Redesigning an antibody against an acidic PepSY domain protein

A lone cysteine, set in a helix crowded with aspartates, marked the binding site on the target, a PepSY domain-containing protein from Bacillota. The binder was an antibody Fv, and a script chose its mutations, applying each round to the best design so far, the incumbent. Every structure and outcome here was computed, and none came from an assay.

Target sequence: MNELYEAIEKKIKDAGYPRNISGADVYDDICDQIDGKDKGEYILLSKFEDDVVFEYHITIQEEDFNLGILKMKTPEGEFVADFDA

Starting Fv: VH: EVQLLESGGGLVQPGGSLRLSCAASGFDTYVDTESWVRQAPGKGLEWVSSIDDDSEDIYYADSVKGRFTISRDNSKNTLYLQMNSLRAEDTAVYYCARELKYRPSGRRYEMVWGQGTTVTVSS VL: QAVLTQPASLSASPGASASLTCTLRSGSIRFYRFVYWYQQKPGSPPQYLLRYNSDSRKQQGSGVPSRFSGSKDASANAGILLISGLQSEDEADYYCMIKHIGKYVFGGGTKLTVL

Modelled complex:
Amino acid sequence: MNELYEAIEKKIKDAGYPRNISGADVYDDICDQIDGKDKGEYILLSKFEDDVVFEYHITIQEEDFNLGILKMKTPEGEFVADFDA
Amino acid sequence: EVQLLESGGGLVQPGGSLRLSCAASGFDTYVDTESWVRQAPGKGLEWVSSIDDDSEDIYYADSVKGRFTISRDNSKNTLYLQMNSLRAEDTAVYYCARELKYRPSGRRYEMVWGQGTTVTVSS
Amino acid sequence: QAVLTQPASLSASPGASASLTCTLRSGSIRFYRFVYWYQQKPGSPPQYLLRYNSDSRKQQGSGVPSRFSGSKDASANAGILLISGLQSEDEADYYCMIKHIGKYVFGGGTKLTVL
């Protein structure tokens, strides 16, 4: 599990995201966002602080989900992590 | 600390209308979902309607769809339920509820409930 | 259509433990699905106790004692509320809930009696 969280965190930092972020927090946020949703493809928004929006492009499957694209909109700019690459 | 206070309940004849209000006070960091849940006398909890704060998606129970309208006024921090074409089976205590999210999301979660307001639909 | 089933009543002695089940009649109690638990005393609104997805994804309500805990029994397709060290004030109705396609689905509730 630490390897998954570290990979998420690294992907976000490699995309140029300028603030501190925990991969575990991102994973937990996605799990909260998909609660009660059926299988399918979704674009989900999560607001952090007063000024940051995470846009998750997610495919929900029977027993798991796949994060494809994460867009991170901040006052410092917009950053994109591509988890499919 | 968030507190919710419902108002607008009362006695109404079948076919009548009522508007319920749910005023919120106190600080919270993020409101996720605002809901109405009702409880008929001696019965369990029945979800009525919700509005998702982020997407503004609105959902209704099949039993109220087309008759009830959920809305909110963010300037007054108030949730509303407009109830039209009321029926005897709508008789219940109506609670409002809010899901509160603390950042980072998923770390802390709270759901707060109001005290309820009673709606009686009777001839 | 999701349906949650709870036993109508349960009795247990002070100091003992009570295990309240919440069975999902169709679909899977998957590790990505939270089971929400509420306590309601006569004449009062429900109060949020906790929600449980997994041991690493669970949240206790403010002021809810640690003797209240959640779990899942995958073989029974059920959420479980465990109340240990039962006290007389734990006598109440208990509801489970899941979110299903934007809707709340409540169980029918369990009346817990502490004798």
């Amino acid at each position: 599990m630490n390897e998954l969280y570290e990979a998420i965190e690294k992907k976000i930092k490699d995309a140029g995201y300028p603030r501190n972020i925990s991969g575990a927090d991102v994973y937990d946020d996605i799990c909260d966002q998909i609660d009660g949703k059926d299988k399918g493809e979704y674009i989900l928004l999560s607001k952090f602080e007063d000024d940051v929006v995470f846009e998750y492009h997610i495919t929900i499957q029977e027993e798991d989900f796949n994060l494809g694209i994460l867009k991170m909109k901040t006052p410092e700019g917009e950053f994109v992590a591509d988890f499919d690459a | 600390e968030v507190q919710l206070l419902e108002s607008g309940g009362g006695l109404v004849q079948p076919g009548g209308s009522l508007r319920l209000s749910c005023a919120a006070s106190g600080f919270d960091t993020y409101v996720d979902t605002e809901s109405w849940v009702r409880q008929a006398p001696g019965k369990g909890l029945e979800w009525v309607s919700s509005i998702d704060d982020d997407s503004e998606d609105i959902y209704y129970a099949d039993s109220v769809k087309g008759r009830f309208t959920i809305s909110r006024d963010n300037s007054k921090n108030t949730l509303y339920l407009q109830m039209n074409s009321l029926r005897a089976e709508d008789t219940a205590v109506y609670y409002c509820a809010r899901e509160l999210k603390y950042r980072p999301s998923g770390r802390r979660y709270e759901m707060v409930w109001g005290q309820g307001t009673t709606v009686t639909v009777s001839s | 259509q999701a349906v949650l089933t709870q036993p109508a009543s349960l009795s247990a002695s002070p100091g003992a433990s009570a295990s309240l089940t919440c069975t999902l009649r169709s679909g899977s109690i998957r590790f990505y699905r939270f089971v929400y638990w509420y306590q309601q005393k006569p004449g009062s609104p429900p109060q949020y106790l906790l929600r449980y997805n997994s041991d690493s994804r669970k949240q206790q309500g403010s002021g809810v004692p640690s003797r209240f805990s959640g779990s899942k029994d995958a073989s029974a397709n059920a959420g479980i509320l465990l109340i240990s060290g039962l006290q007389s004030e734990d006598e109440a109705d208990y509801y489970c809930m899941i979110k299903h396609i934007g809707k709340y689905v409540f169980g029918g509730g369990t009346k817990l009696t502490v004798l």

Antibody residues carry HC or LC for the heavy or light chain, and residues without a prefix belong to the target. Numbering is sequential along each chain.

Round 1 introduced HC D54->V/R103->I, and predicted affinity rose. In CDR-H2, HC D54 had formed a salt bridge with K47, whereas valine lay against L45 and K47. In CDR-H3, isoleucine gave up arginine's hydrogen bond to the K47 backbone but kept F48 and reached D29. The strand bearing L45 and F48 plausibly suited nonpolar partners, although neither mutation was tested alone. This design became the incumbent.

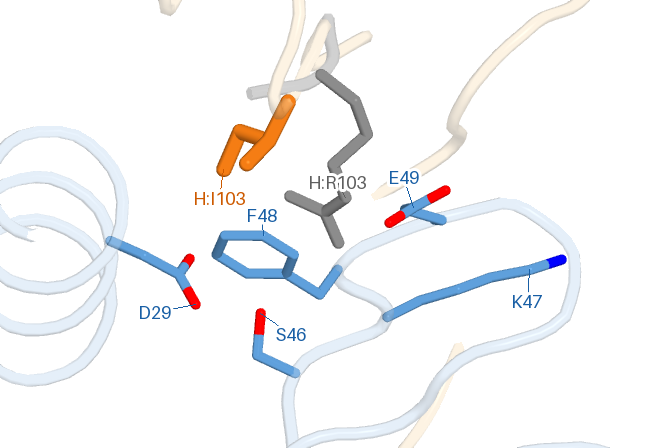
HC R103->I near D29, K47 and F48, with the old side chain in gray, the new one in orange and target residues in blue. The close-ups each come from a single predicted structure, whose polar contacts are dashed; the discussion ignores those that don't recur across predictions.

In round 2, HC P104->E/LC R51->L was predicted to impair binding severely. HC P104 had rested on E49, and the framework residue LC R51 had paired with D32. The mutant could not be placed reliably, so its contacts were unknown. Adding an acid and removing a base probably clashed with so negative a surface.

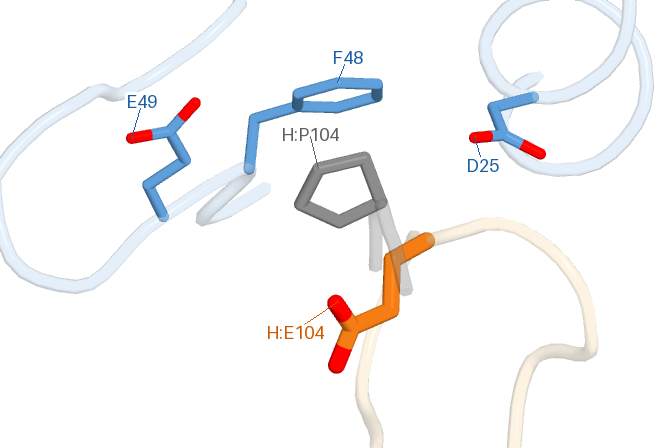
HC P104->E beside D25, F48 and E49.

HC Y30->K/LC R30->N, in round 3, was predicted to be neutral, so the incumbent stayed. The CDR-H1 lysine traded a glancing contact with K47 for a salt bridge to D50, while the CDR-L1 asparagine lost a faint contact with E63. The new charge pair brought no net gain.

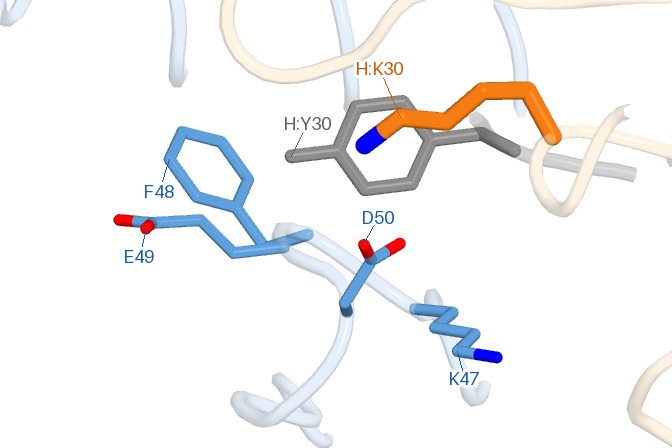
HC Y30->K with the stretch from K47 to D50.

Round 4 tried HC D53->L/LC R33->M and left the ranking essentially unchanged. Neither residue at HC 53 engaged the target consistently, and both at LC 33 only grazed D35 and G36. These side chains apparently contributed little.

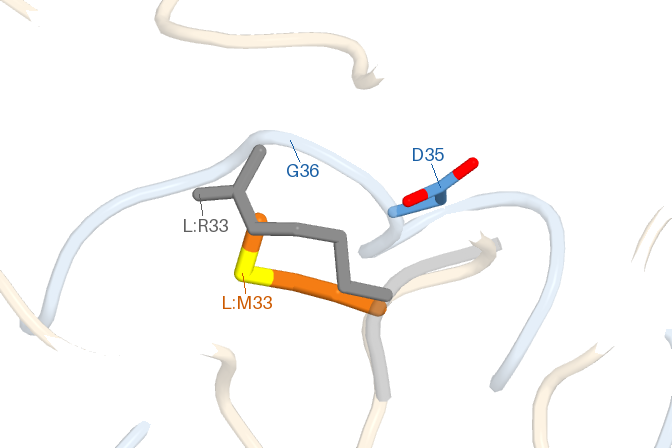
LC R33->M next to D35 and G36.

With LC R30->S/I101->N in round 5, predicted affinity increased. In CDR-L3, asparagine kept the backbone-to-backbone hydrogen bond with G36 and replaced isoleucine's packing on D38 with hydrogen bonds to that residue's side chain and backbone. The serine lost a marginal contact with E63, and LC Y32 gained a hydrogen bond to D64. A polar partner for D38 was an attractive explanation, but the serine may have contributed. Both mutations were carried forward.

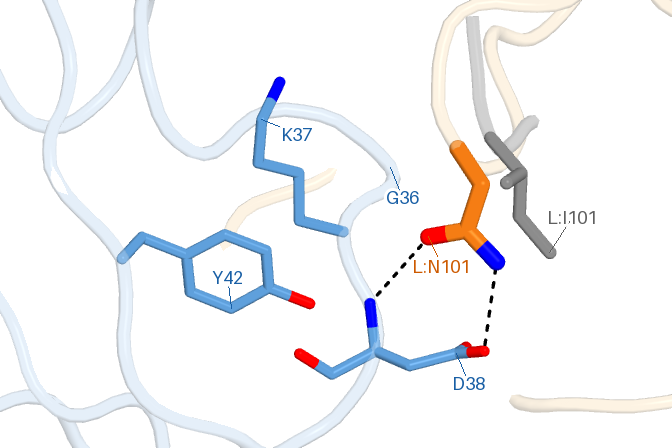
LC I101->N among G36, K37, D38 and Y42.

Round 6, HC R107->Y/LC Y32->N, ranked level with the new incumbent. HC R107 had leaned on D28; tyrosine spread across D28, D29 and D32 and made a backbone hydrogen bond to D25. LC Y32 had nestled among C31, I34, D64 and F65, of which asparagine kept only I34. A gain may have offset a loss, and neither mutation was kept.

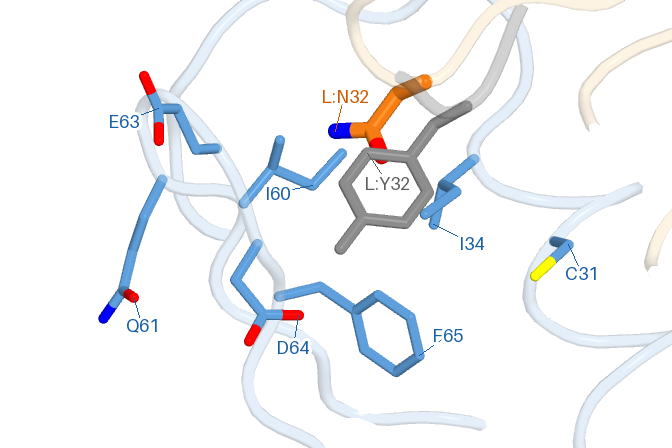
LC Y32->N facing C31, I34, D64 and F65.

HC Y30->F/V54->L left predicted affinity about the same in round 7. Phenylalanine, lacking the hydroxyl, stayed against D50 but lost the hydrogen bond to it, along with the K47 contact. Leucine reached beyond L45 to S46, K47 and V53, without an overall advantage for the pair.

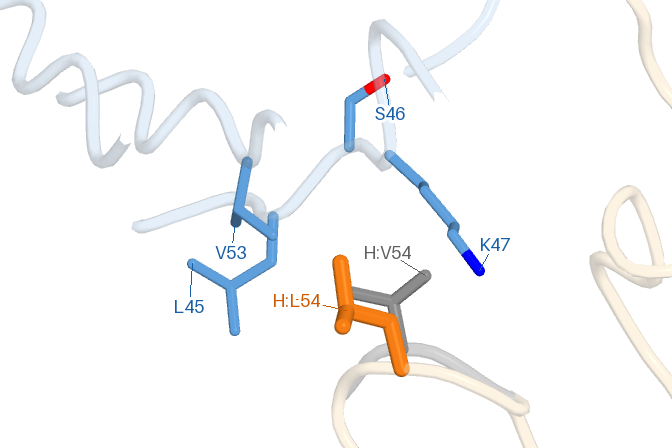
HC V54->L alongside L45, S46, K47 and V53.

Round 8 brought LC Y32->L/H100->D, which was predicted to be neutral. Leucine merely skimmed the patch that tyrosine had occupied, and aspartate put a negative charge near D38, which histidine had only brushed. Both looked unfavorable, so the contacts did not explain the tolerance.

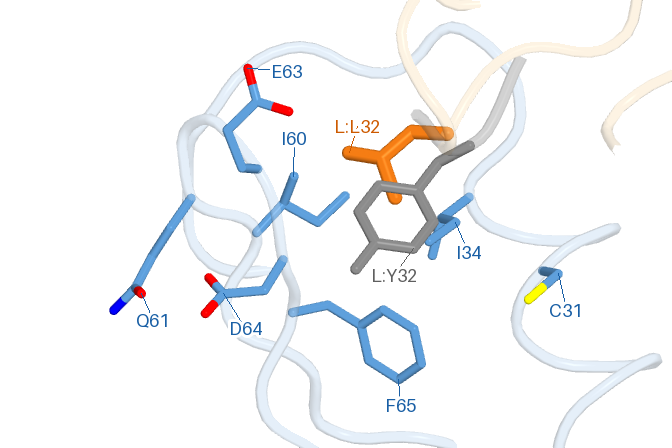
LC Y32->L with C31, I34, D64 and F65.

Predicted affinity fell with LC F31->V/F34->D in round 9. Valine lost phenylalanine's contact with E63. Aspartate kept the backbone hydrogen bond to D35 but replaced a ring lying on that residue with a negative charge near D32 and D35. Hydrogen bonds from LC Y36 to D35 and LC Y32 to D64 also disappeared. Repulsion and lost packing were both plausible causes.

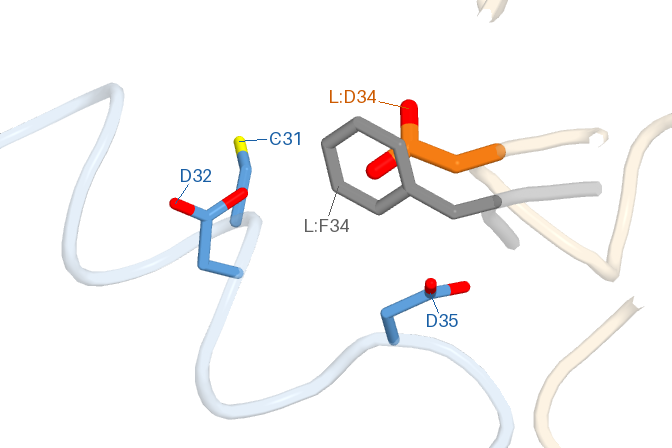
LC F34->D near C31, D32 and D35.

In round 10, HC K101->E/LC R57->Y ranked far lower. HC K101 had formed salt bridges with D29 and D32, and glutamate confronted the same acids with their own charge. In CDR-L2, tyrosine lay on M1 and Y27, where arginine had met C31. The charge reversal likely accounted for much of the damage, though it was not isolated.

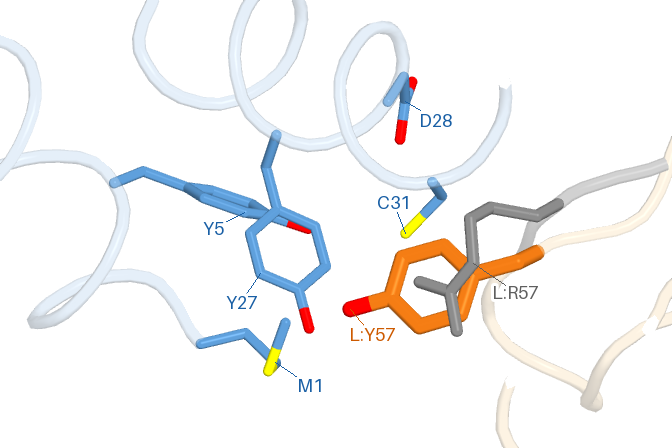
LC R57->Y with M1, Y27, D28 and C31.

HC R107->A/LC N101->Y was predicted to be deleterious in round 11. Alanine lost the contact with D28. Tyrosine still hydrogen-bonded to G36 and the D38 side chain, but no longer to the D38 backbone. Either loss could have mattered.

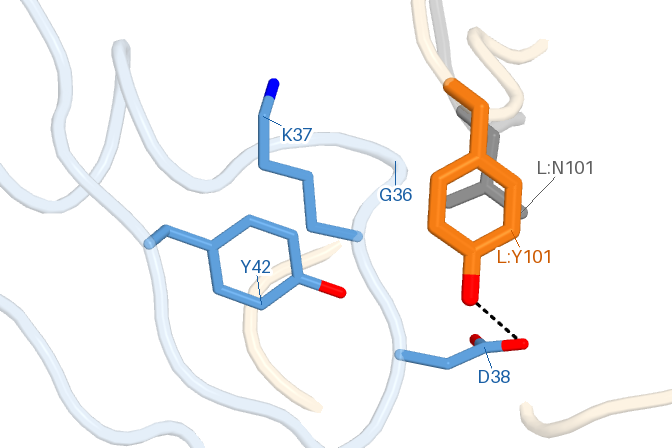
LC N101->Y beside G36, D38 and Y42.

Round 12 made HC V54->Y/I103->G, with no real change in predicted affinity. Tyrosine added K47 and V53 to the L45 contact, while glycine left D29 and F48 almost uncovered. HC P104 picked up I21 and V26, so new packing may have compensated for the missing side chain.

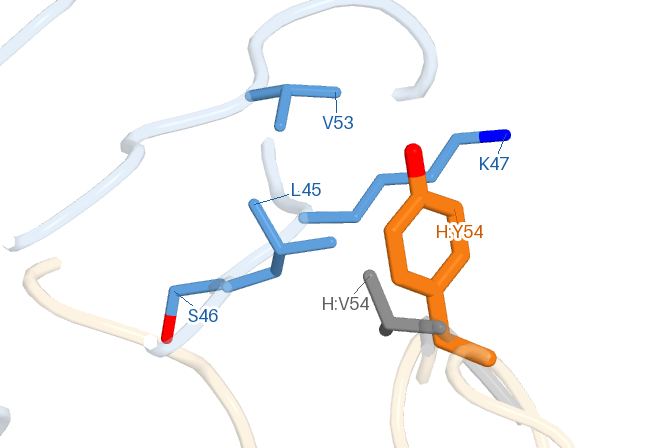
HC V54->Y against L45, K47 and V53.

HC I103->Y/LC Y32->H ranked alongside the incumbent in round 13. The new tyrosine left D29, extended from F48 to E49 and D50, and hydrogen-bonded to D50. Histidine held I34 and F65 but lost C31 and D64, perhaps another even trade.

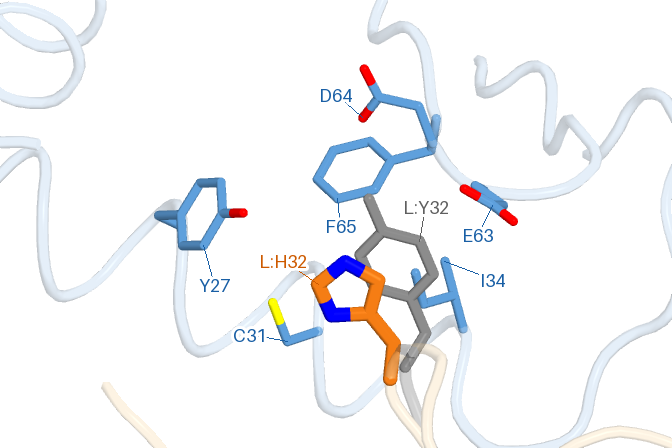
LC Y32->H among C31, I34, D64 and F65.

For round 14, LC Y36->H/H100->F was predicted to impair binding. The shorter histidine lost tyrosine's hydrogen bond to D35, while phenylalanine remained as peripheral to G36 and D38 as its predecessor. That pointed toward the D35 bond, although LC Y32 also shifted its contacts.

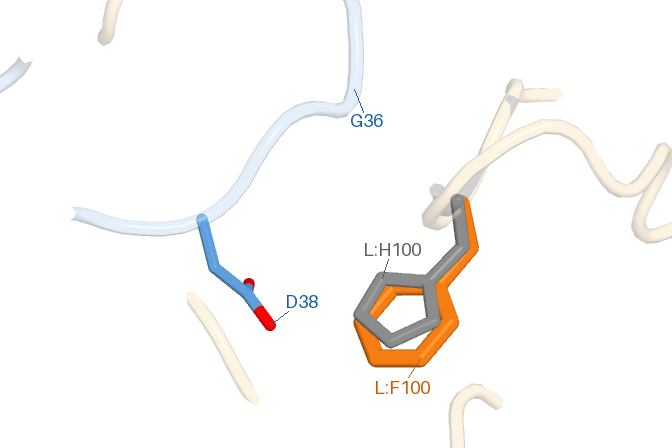
LC H100->F near G36 and D38.

Round 15, HC S55->R/LC R57->Y, ranked lower. Arginine settled on L45, which serine had scarcely reached, and tyrosine kept C31 while adding packing and a hydrogen bond to the backbone of D28. LC Y32 lost its hydrogen bond to D64, but neutral rounds had lost that too, so the contacts gave no clear explanation.

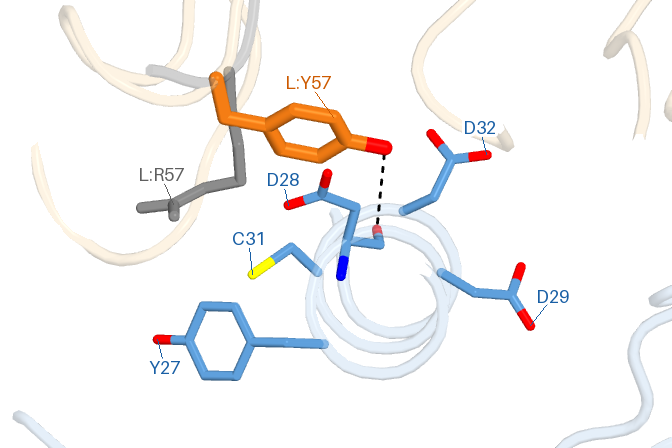
LC R57->Y with Y27, D28, C31 and D32.

With LC F34->K/N101->K in round 16, predicted affinity decreased. The lysines formed salt bridges with D32 and D38, respectively, and the backbone bonds to D35 and G36 survived. Gone were the aromatic ring on D35, asparagine's hydrogen bonds to D38 and the bond from LC Y32 to D64. Complementary charge apparently could not replace that fit.

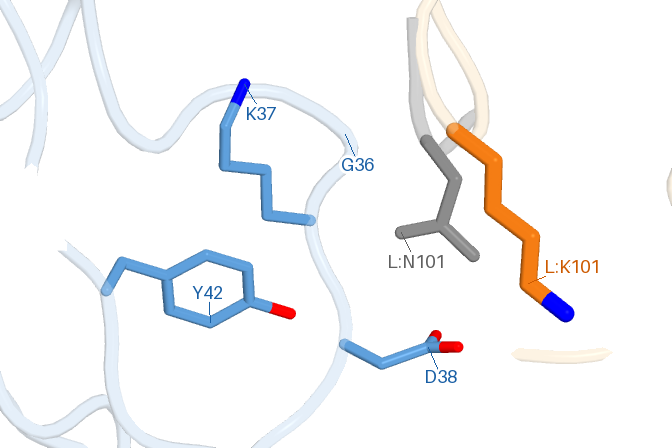
LC N101->K next to G36, K37 and D38.

Round 17 combined LC F34->K/R57->Y and was predicted to be deleterious. Lysine retained the D35 contacts, this time without a salt bridge, and tyrosine left C31 for Y27, D28 and a hydrogen bond to Y5. LC Y32 again lost its bond to D64. Every design with LC Y57 had ranked lower, suggesting that arginine suited the acidic helix, but each carried a second mutation.

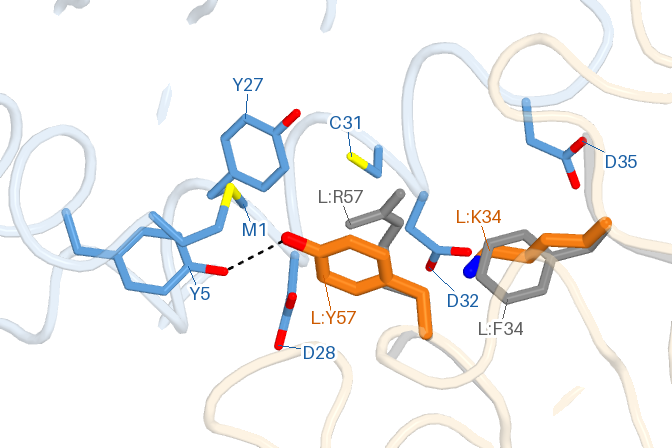
LC F34->K/R57->Y with Y5, Y27, D28, C31 and D35.

In round 18, HC I103->V/LC H100->D was predicted to be neutral. Valine kept F48 and lost D29, and aspartate again sat near D38 without evident cost, perhaps because it lay at the interface's edge.

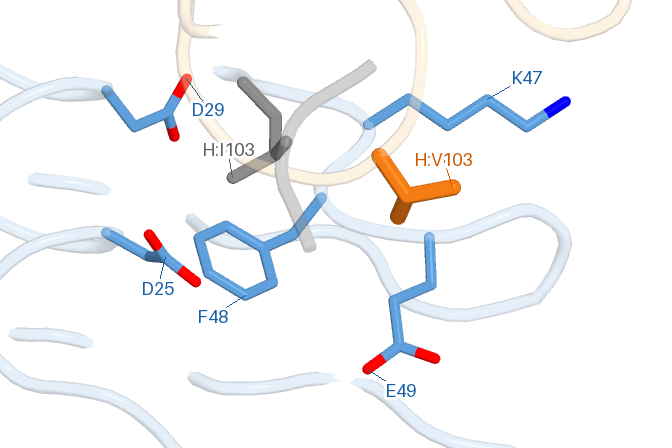
HC I103->V near D29, K47 and F48.

The best design was the one from round 5, carrying HC D54->V/R103->I and LC R30->S/I101->N. It ranked far higher than the start, and its interface was predicted with confidence.

Final Fv: VH: EVQLLESGGGLVQPGGSLRLSCAASGFDTYVDTESWVRQAPGKGLEWVSSIDDVSEDIYYADSVKGRFTISRDNSKNTLYLQMNSLRAEDTAVYYCARELKYIPSGRRYEMVWGQGTTVTVSS VL: QAVLTQPASLSASPGASASLTCTLRSGSISFYRFVYWYQQKPGSPPQYLLRYNSDSRKQQGSGVPSRFSGSKDASANAGILLISGLQSEDEADYYCMIKHNGKYVFGGGTKLTVL

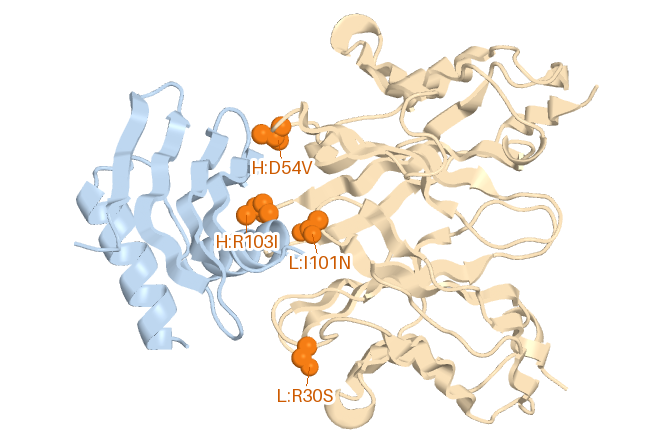
The final complex, with the target in pale blue, the binder in pale orange and side chains that differ from the start as orange spheres.

The predictions favored positive charge facing the acidic helix: HC K101 at D29 and D32, LC R51 at D32, and probably LC R57 near C31. Along the following loop they favored an aromatic LC F34 and a hydrogen-bonding LC Y36 at D35, with a compact amide, LC N101, at G36 and D38. Near L45 and F48, uncharged residues at HC 54 and HC 103 did well across a range of sizes. LC Y32, despite its broad contacts, was replaceable in the pairs tried.

Because mutations always came in pairs, these assignments remained inferences. The predictions argued against placing acids near D29, D32 or D35, removing the bases that faced the helix, and assuming that an acidic target would reward lysine wherever it could form a salt bridge.